The target is the J domain of the DnaJ protein P58IPK homolog from Arabidopsis thaliana. Its binding site is mostly helical, and the binder is a nanobody (VHH).

Target sequence: DWYKILGISRTASISEIKKAYKKLALQWHPDKNVGNREEAENKFREIAAAYEILGDDDKRARFDRGE

Starting nanobody: QVQLVESGGGLVQPGGSLRLSCAASGFTLPSSFEIAFGWFRQAPGQGLEAVAAIWIRDGDIYYADSVKGRFTISRDNSKNTLYLQMNSLRAEDTAVYYCAALYWGRRNPADFDSYWGQGTLVTVSS

A model of the two together, with the target as the first chain:
Amino acid sequence: DWYKILGISRTASISEIKKAYKKLALQWHPDKNVGNREEAENKFREIAAAYEILGDDDKRARFDRGE
Amino acid sequence: QVQLVESGGGLVQPGGSLRLSCAASGFTLPSSFEIAFGWFRQAPGQGLEAVAAIWIRDGDIYYADSVKGRFTISRDNSKNTLYLQMNSLRAEDTAVYYCAALYWGRRNPADFDSYWGQGTLVTVSS
């Protein structure tokens, strides 16, 4: 569930989605998290994947419909 | 290569102000990357905390909750310089402050890179 990955509501606005992505991207950048780099890389990959879908209106609509 | 040089740190009393500067050279904006240019700090015995950042492509600004309303990040594009105006400083703001450019691949989420300055010490003490 991409909304769970970004920690936001399914009713989140595009602005809220972008803000959540940017906050998490800063938090989990692998070069900021050298002591837990493997975890940070995995988290960042998940966050980026979620934003790829939810940050695009067409892709989000398709995801929300179950496609 | 990208170089980032911080300046403006020092000793200041609680309630005081400092302005940090970060001069960037060799800075690039490849279209394949999202880029945040920002300030990070590390207090003794603590991890690295994102303080404030500007997302270069859309101008969005992030502030940590602990600094909202007191710190202002800004950027002079003509000089490739990033600033942090720190007002109403508190003892807990004591840290080494780093300027950094963080890169994330737009099409390859596992692509990332970063460039960091050497750090400038800010001490808030009576």

Residues are numbered sequentially along each chain, without an antibody numbering scheme. On the target, Y21, A25, L26, H29 and F44 offer aromatic and nonpolar surface among charged neighbors such as K22, D31, K32 and E41. The starting nanobody sets its CDR2 loop against target K22 and L26, its framework against K32, and its CDR3 loop around H29 and F44.

All structures and binding changes here are computed, and none is confirmed by measurement. Each trial modifies the parent sequence, meaning the best design so far.

Trial 1 makes the CDR3 substitution S114→M, which is predicted to weaken binding. Serine hydrogen-bonds to target D31. Methionine has a backbone hydrogen bond there and also reaches target H29 and K32, but the broader contact apparently does not make up for losing a small polar side chain beside an aspartate.

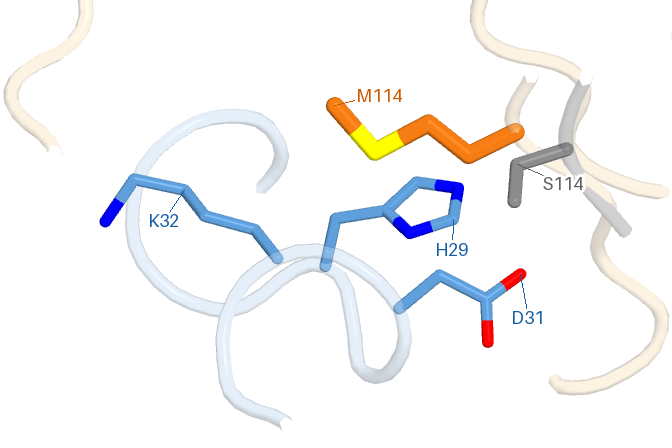
S114→M beside target H29, D31 and K32, with the old side chain in gray, the new in orange and target residues in blue. Only one of the repeated predictions is pictured each time, with dashes for its possible hydrogen bonds; a bond that most other predictions lack is treated as absent in the text.

Trial 2 combines A53→M and W55→L in CDR2 with W104→H in CDR3. Computed binding goes down sharply. All three original residues touch target L26, and W104 also covers target A25, H29 and F44. Shrinking both tryptophans plausibly strips away nonpolar packing, but the variant cannot be placed reliably on the target, so its contacts are unknown.

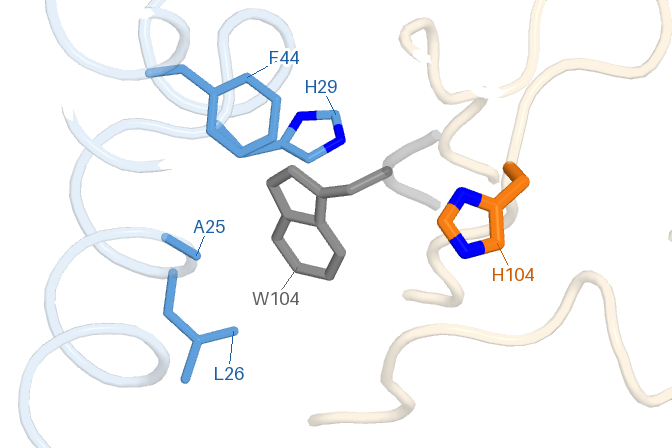
W104→H near target A25, L26, H29 and F44, with the variant laid onto the parent's pose.

Trial 3 introduces W55→E, L102→Q and D113→Y, a set expected to hurt badly. In the parent, W55 lies against target K22, A25 and L26, while CDR3 meets target H29 through the L102 side chain and a backbone hydrogen bond from D113. Making two hydrophobic residues polar may be the problem, though the variant has no trustworthy pose to show it.

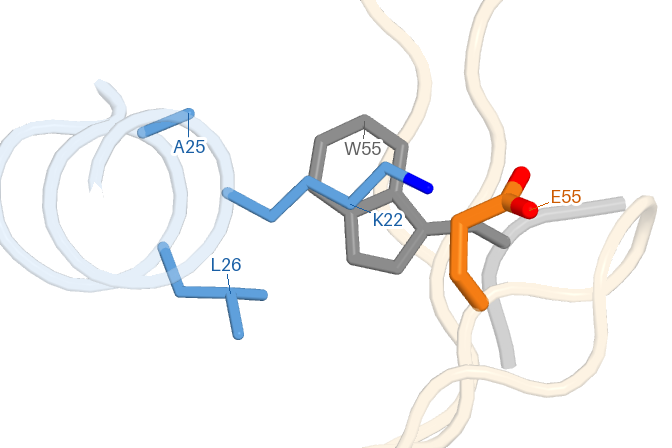
W55→E with target K22, A25 and L26.

In trial 4, W55→D, D113→L and S114→R are predicted to be strongly deleterious. The charges look sensible, with an acid near target K22, and an acid removed and a base added near target D31. Yet no dependable complex emerges. Charge matching may be a poor exchange for the binder's aromatic ring and serine hydroxyl.

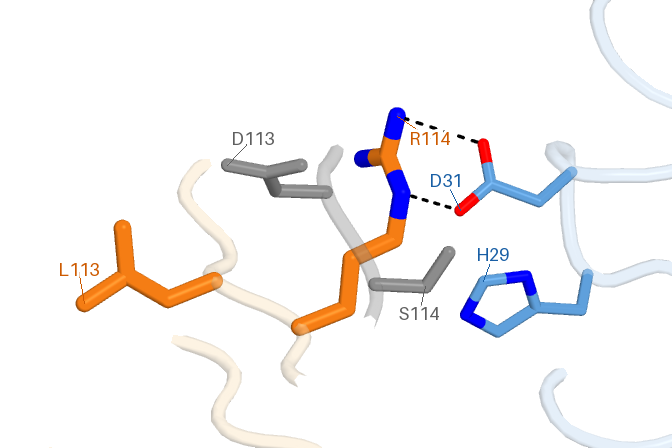
S114→R and D113→L beside target H29 and D31.

Trial 5 changes CDR3 with P109→E, A110→S and S114→D, and computed binding goes down. Proline rests on target A48, whereas glutamate finds no lasting partner. Position 110 only grazes target R45 either way. D114 faces target D31 with the same charge, and repulsion could explain why binder F112 and D113 lose their packing and backbone hydrogen bond, respectively, with target H29.

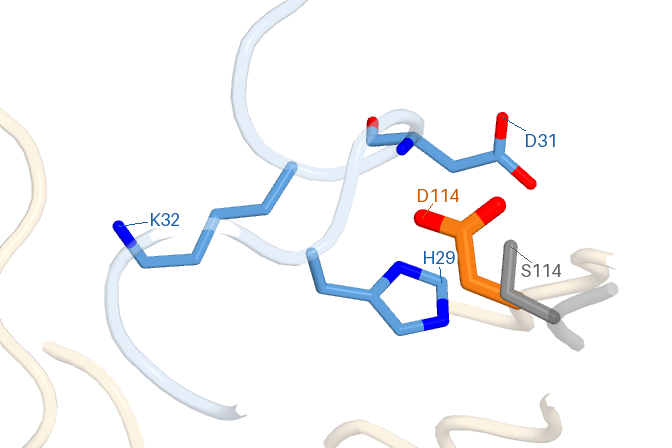
S114→D near target H29, D31 and K32.

Trial 6 makes the CDR3 substitution F112→Y, which is predicted to strengthen binding. Phenylalanine sits against target H29, P30, R37 and E41. Tyrosine retains most of that packing, adds target D31, and hydrogen-bonds to R37 and E41. Its hydroxyl seems well suited to a spot where the ring ends among charged side chains. Y112 joins the parent sequence.

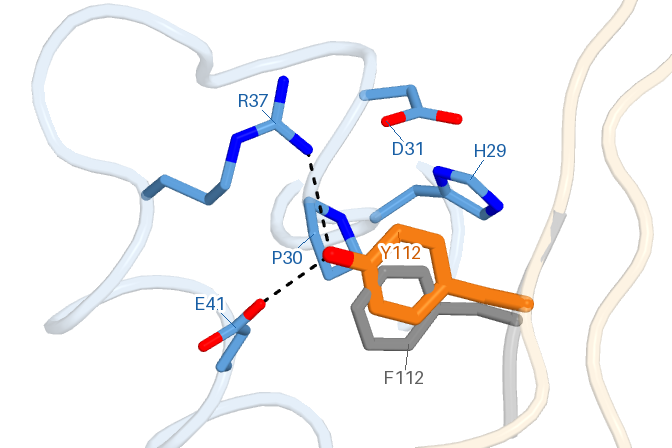
F112→Y among target H29, P30, D31, R37 and E41.

Trial 7 tests W55→E alone, and computed binding falls steeply. In this parent, the tryptophan touches target K22 and L26, while glutamate keeps only K22. Binder A53 also leaves L26, and framework F40 and A50 pick it up. Even beside a lysine, position 55 appears to need hydrophobic surface more than a negative charge.

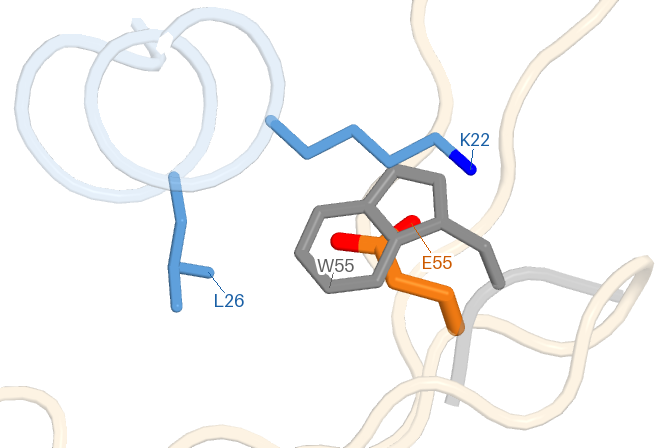
W55→E beside target K22 and L26.

Trial 8 brings together D58→I in CDR2 and L102→F and Y103→F in CDR3, which are expected to hurt considerably. Isoleucine cannot keep the salt bridge from D58 to target K22, and binder D60 loses its bridge too. F102 extends from target H29 to L26 and K32, and F103 preserves the backbone hydrogen bond to H29. The lost charge pairing is a likely cause, although this trial does not isolate it.

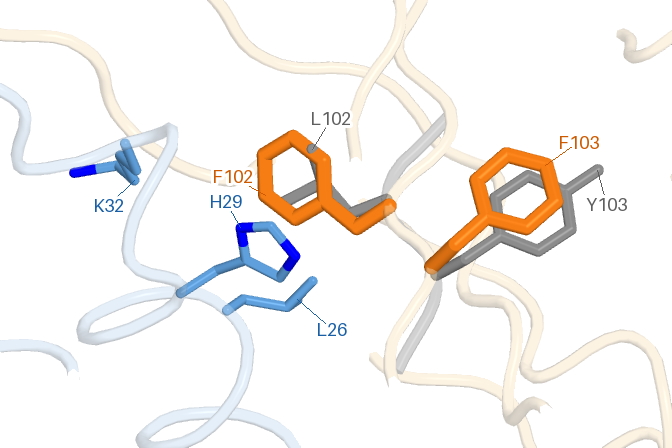
L102→F and Y103→F with target L26, H29 and K32.

Trial 9 combines W55→F, R106→V and D113→Y, and computed binding goes up. Phenylalanine maintains the packing on target K22 and L26. In CDR3, valine settles against target Y21 and Y51, where arginine has no stable contact. Y113 gives up a backbone hydrogen bond to target H29 but removes a negative charge near D31.

Any of these could contribute, and the gain comes despite binder A53 easing off target L26 and Y112 losing its hydrogen bond to target R37. All three substitutions carry forward.

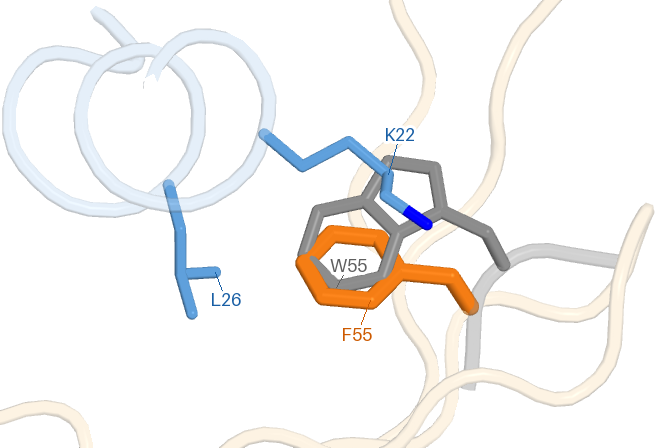
W55→F against target K22 and L26.

Trial 10, A53→L in CDR2, is predicted to be deleterious. Leucine packs against target L26, which alanine now only brushes. However, binder Y62 loses target K23, and V106 loses target Y21 and Y51. The extra bulk may shift the rest of the interface out of place.

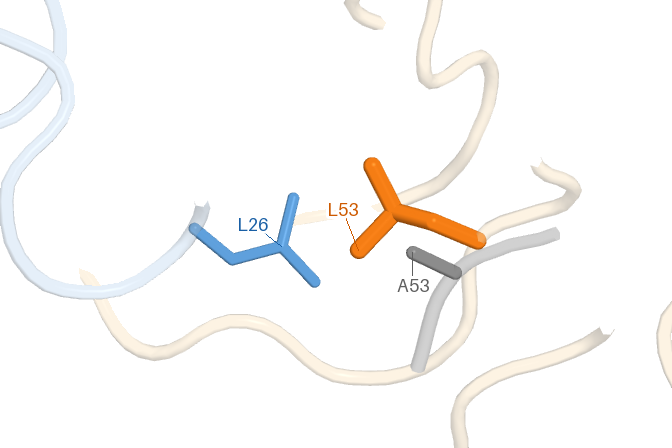
A53→L next to target L26.

Trial 11 pairs L102→S with V106→I and is predicted to weaken binding greatly. Serine trades packing on target H29 for a hydrogen bond to target K32, which loses its backbone hydrogen bond with framework L48. Isoleucine, though only slightly larger than valine, fails to hold target Y21 and Y51. Either loss of packing could be responsible.

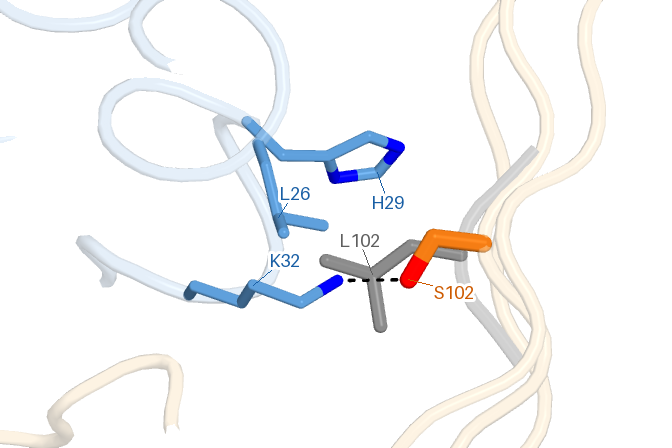
L102→S near target L26, H29 and K32.

With P109→Y, Y112→N and S114→H in trial 12, computed binding drops far below the parent's. Binder P109 normally rests on target F44, R45 and A48, while Y112 and S114 hydrogen-bond to target E41 and D31, respectively. Reshaping all three probably spoils the fit of CDR3, but the variant's placement is too uncertain to say how.

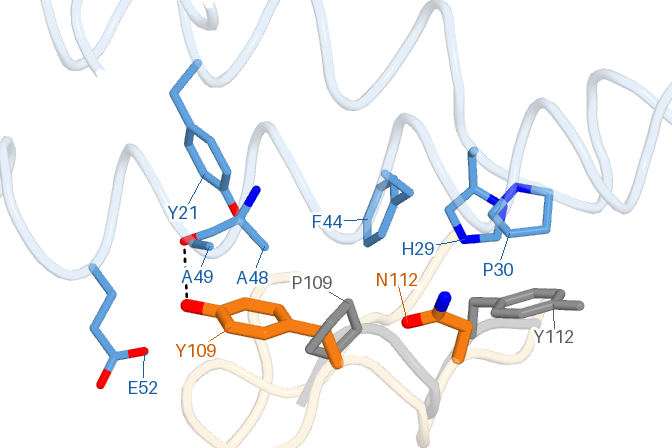
Y112→N and P109→Y with target Y21, H29, P30, F44, A48, A49 and E52.

Trial 13 makes F55→E and W104→L, a pair expected to hurt severely. Glutamate forms a salt bridge with target K22 but lets go of L26. Leucine touches target K22 and A25 and has a backbone hydrogen bond to Y21, yet misses H29 and F44, which tryptophan covers. The new salt bridge apparently cannot replace the lost aromatic packing.

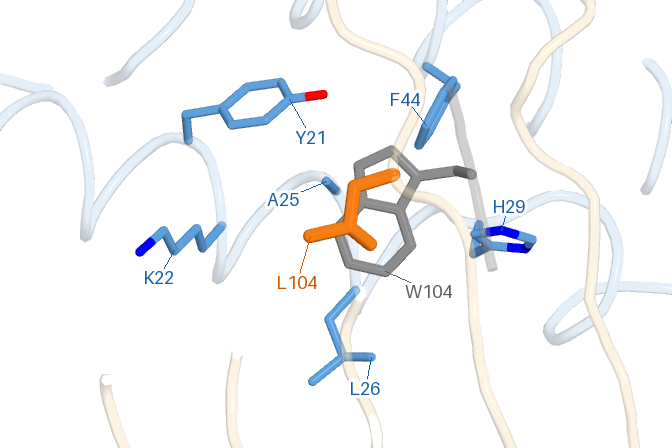
W104→L among target Y21, K22, A25, L26, H29 and F44.

Trial 14 tests F55→Q, and computed binding goes down. Glutamine stays on target K22 without reaching L26, and binder V106 slips off target Y21. Since a neutral polar residue also suffers here, glutamate's trouble probably goes beyond its charge.

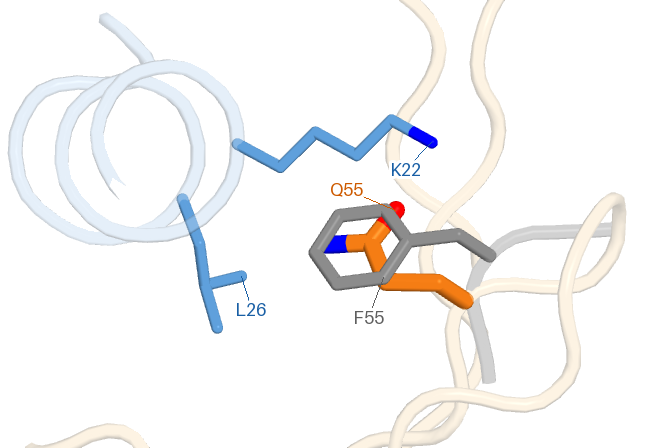
F55→Q beside target K22 and L26.

In trial 15, V106→F, Y112→N and S114→H are predicted to be highly deleterious. Phenylalanine does not take over valine's contacts with target Y21 and Y51. Asparagine merely skims target F44, forfeiting tyrosine's packing and its hydrogen bond to target E41. Histidine leaves target D31 for H29, and binder Y103 loses its backbone hydrogen bond to H29. With so much of CDR3 disturbed, no single substitution can be blamed.

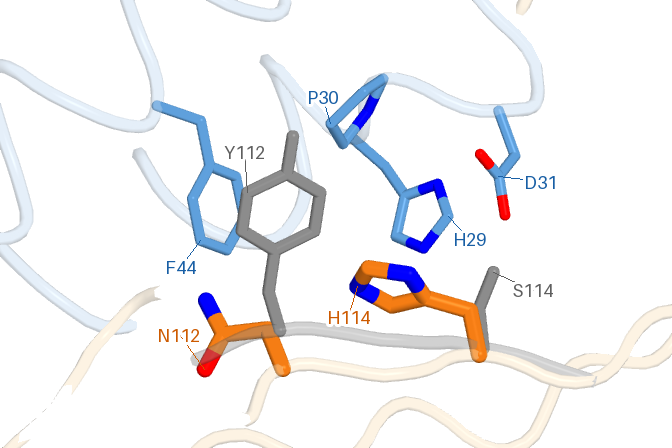
Y112→N and S114→H near target H29, P30, D31 and F44, with the parent laid onto the variant's pose.

Trial 16 makes R107→E and Y113→N in CDR3, which together are predicted to be roughly neutral. Replacing arginine removes both a salt bridge to target E52 and a like-charge approach to target K59. Asparagine restores the backbone hydrogen bond to target H29, while binder V106 loses target Y21 and Y51. Gains and losses may cancel, and the parent sequence stays as it is.

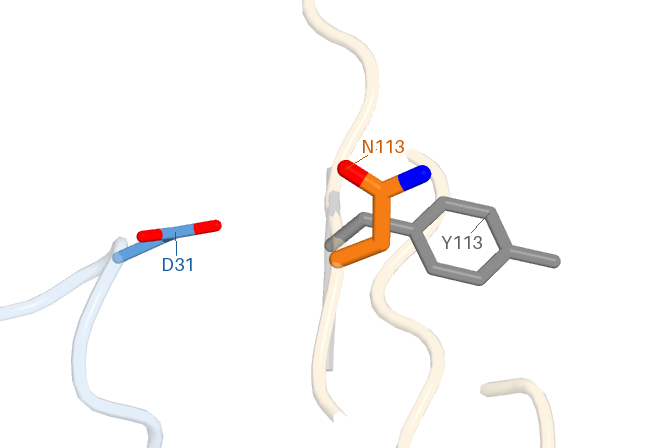
Y113→N next to target D31.

Trial 17 pairs A36→P in CDR1 with G105→N in CDR3 and is expected to help. Proline presses against target L26, which alanine hardly reaches. Position 105 has no persistent target contact before or after. Elsewhere, binder E34, W104 and Y112 gain packing on target K22, L26 and F44, respectively, while binder R107 leaves target E52 and K59. Both substitutions restrict backbone freedom and might steady the loops, but their effects cannot be separated. Both are kept.

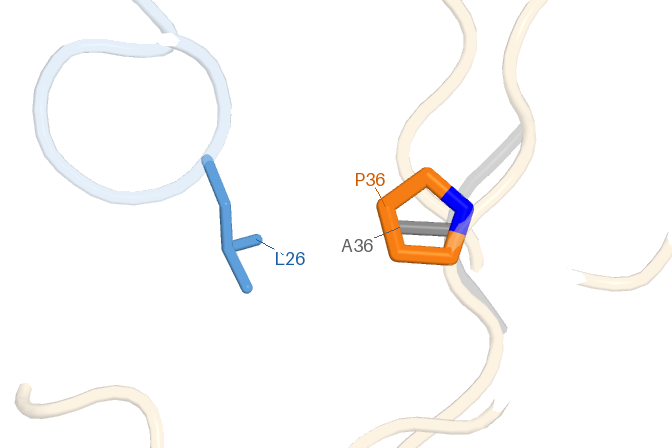
A36→P beside target L26.

The best design overall therefore carries A36→P, W55→F, G105→N, R106→V, F112→Y and D113→Y, and its predicted binding is far stronger than that of the starting nanobody.

Final nanobody: QVQLVESGGGLVQPGGSLRLSCAASGFTLPSSFEIPFGWFRQAPGQGLEAVAAIFIRDGDIYYADSVKGRFTISRDNSKNTLYLQMNSLRAEDTAVYYCAALYWNVRNPADYYSYWGQGTLVTVSS

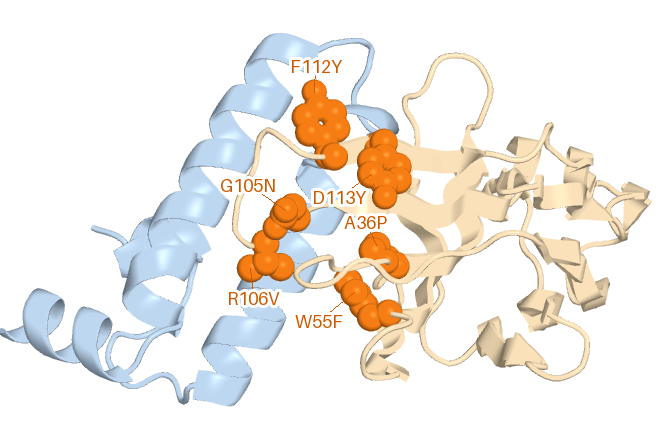
The whole final complex, with the target in pale blue, the binder in pale orange and side chains that differ from the start as orange spheres.

For this target, the predictions favor a hydrophobic center with well-placed polar partners around it. In the binder's CDR3, that means tryptophan at 104 across target A25, L26, H29 and F44, leucine at 102 against H29, and proline at 109 on A48. The clearest single gain is tyrosine at 112, which packs its ring while hydrogen-bonding to target E41. Serine at 114 suits target D31. Valine at 106 reaches target Y21 and Y51, though one variant loses those contacts at no net predicted cost.

Outside CDR3, the predictions favor an aromatic residue at binder position 55, a small one at 53, and aspartates at 58 and 60 to pair with target K22. Binder P36, F40, A50 and Y62 surround target L26, and framework F40 and L48 hold target K32.

Single substitutions argue against glutamate or glutamine at 55, leucine at 53 and methionine at 114. Combined substitutions suggest, less firmly, avoiding polar residues at 102, smaller ones at 104 or 112, bulkier ones at 106, and an acid facing target D31. Above all, the predictions favor keeping the aromatic packing intact over trading it for a tempting charge pair.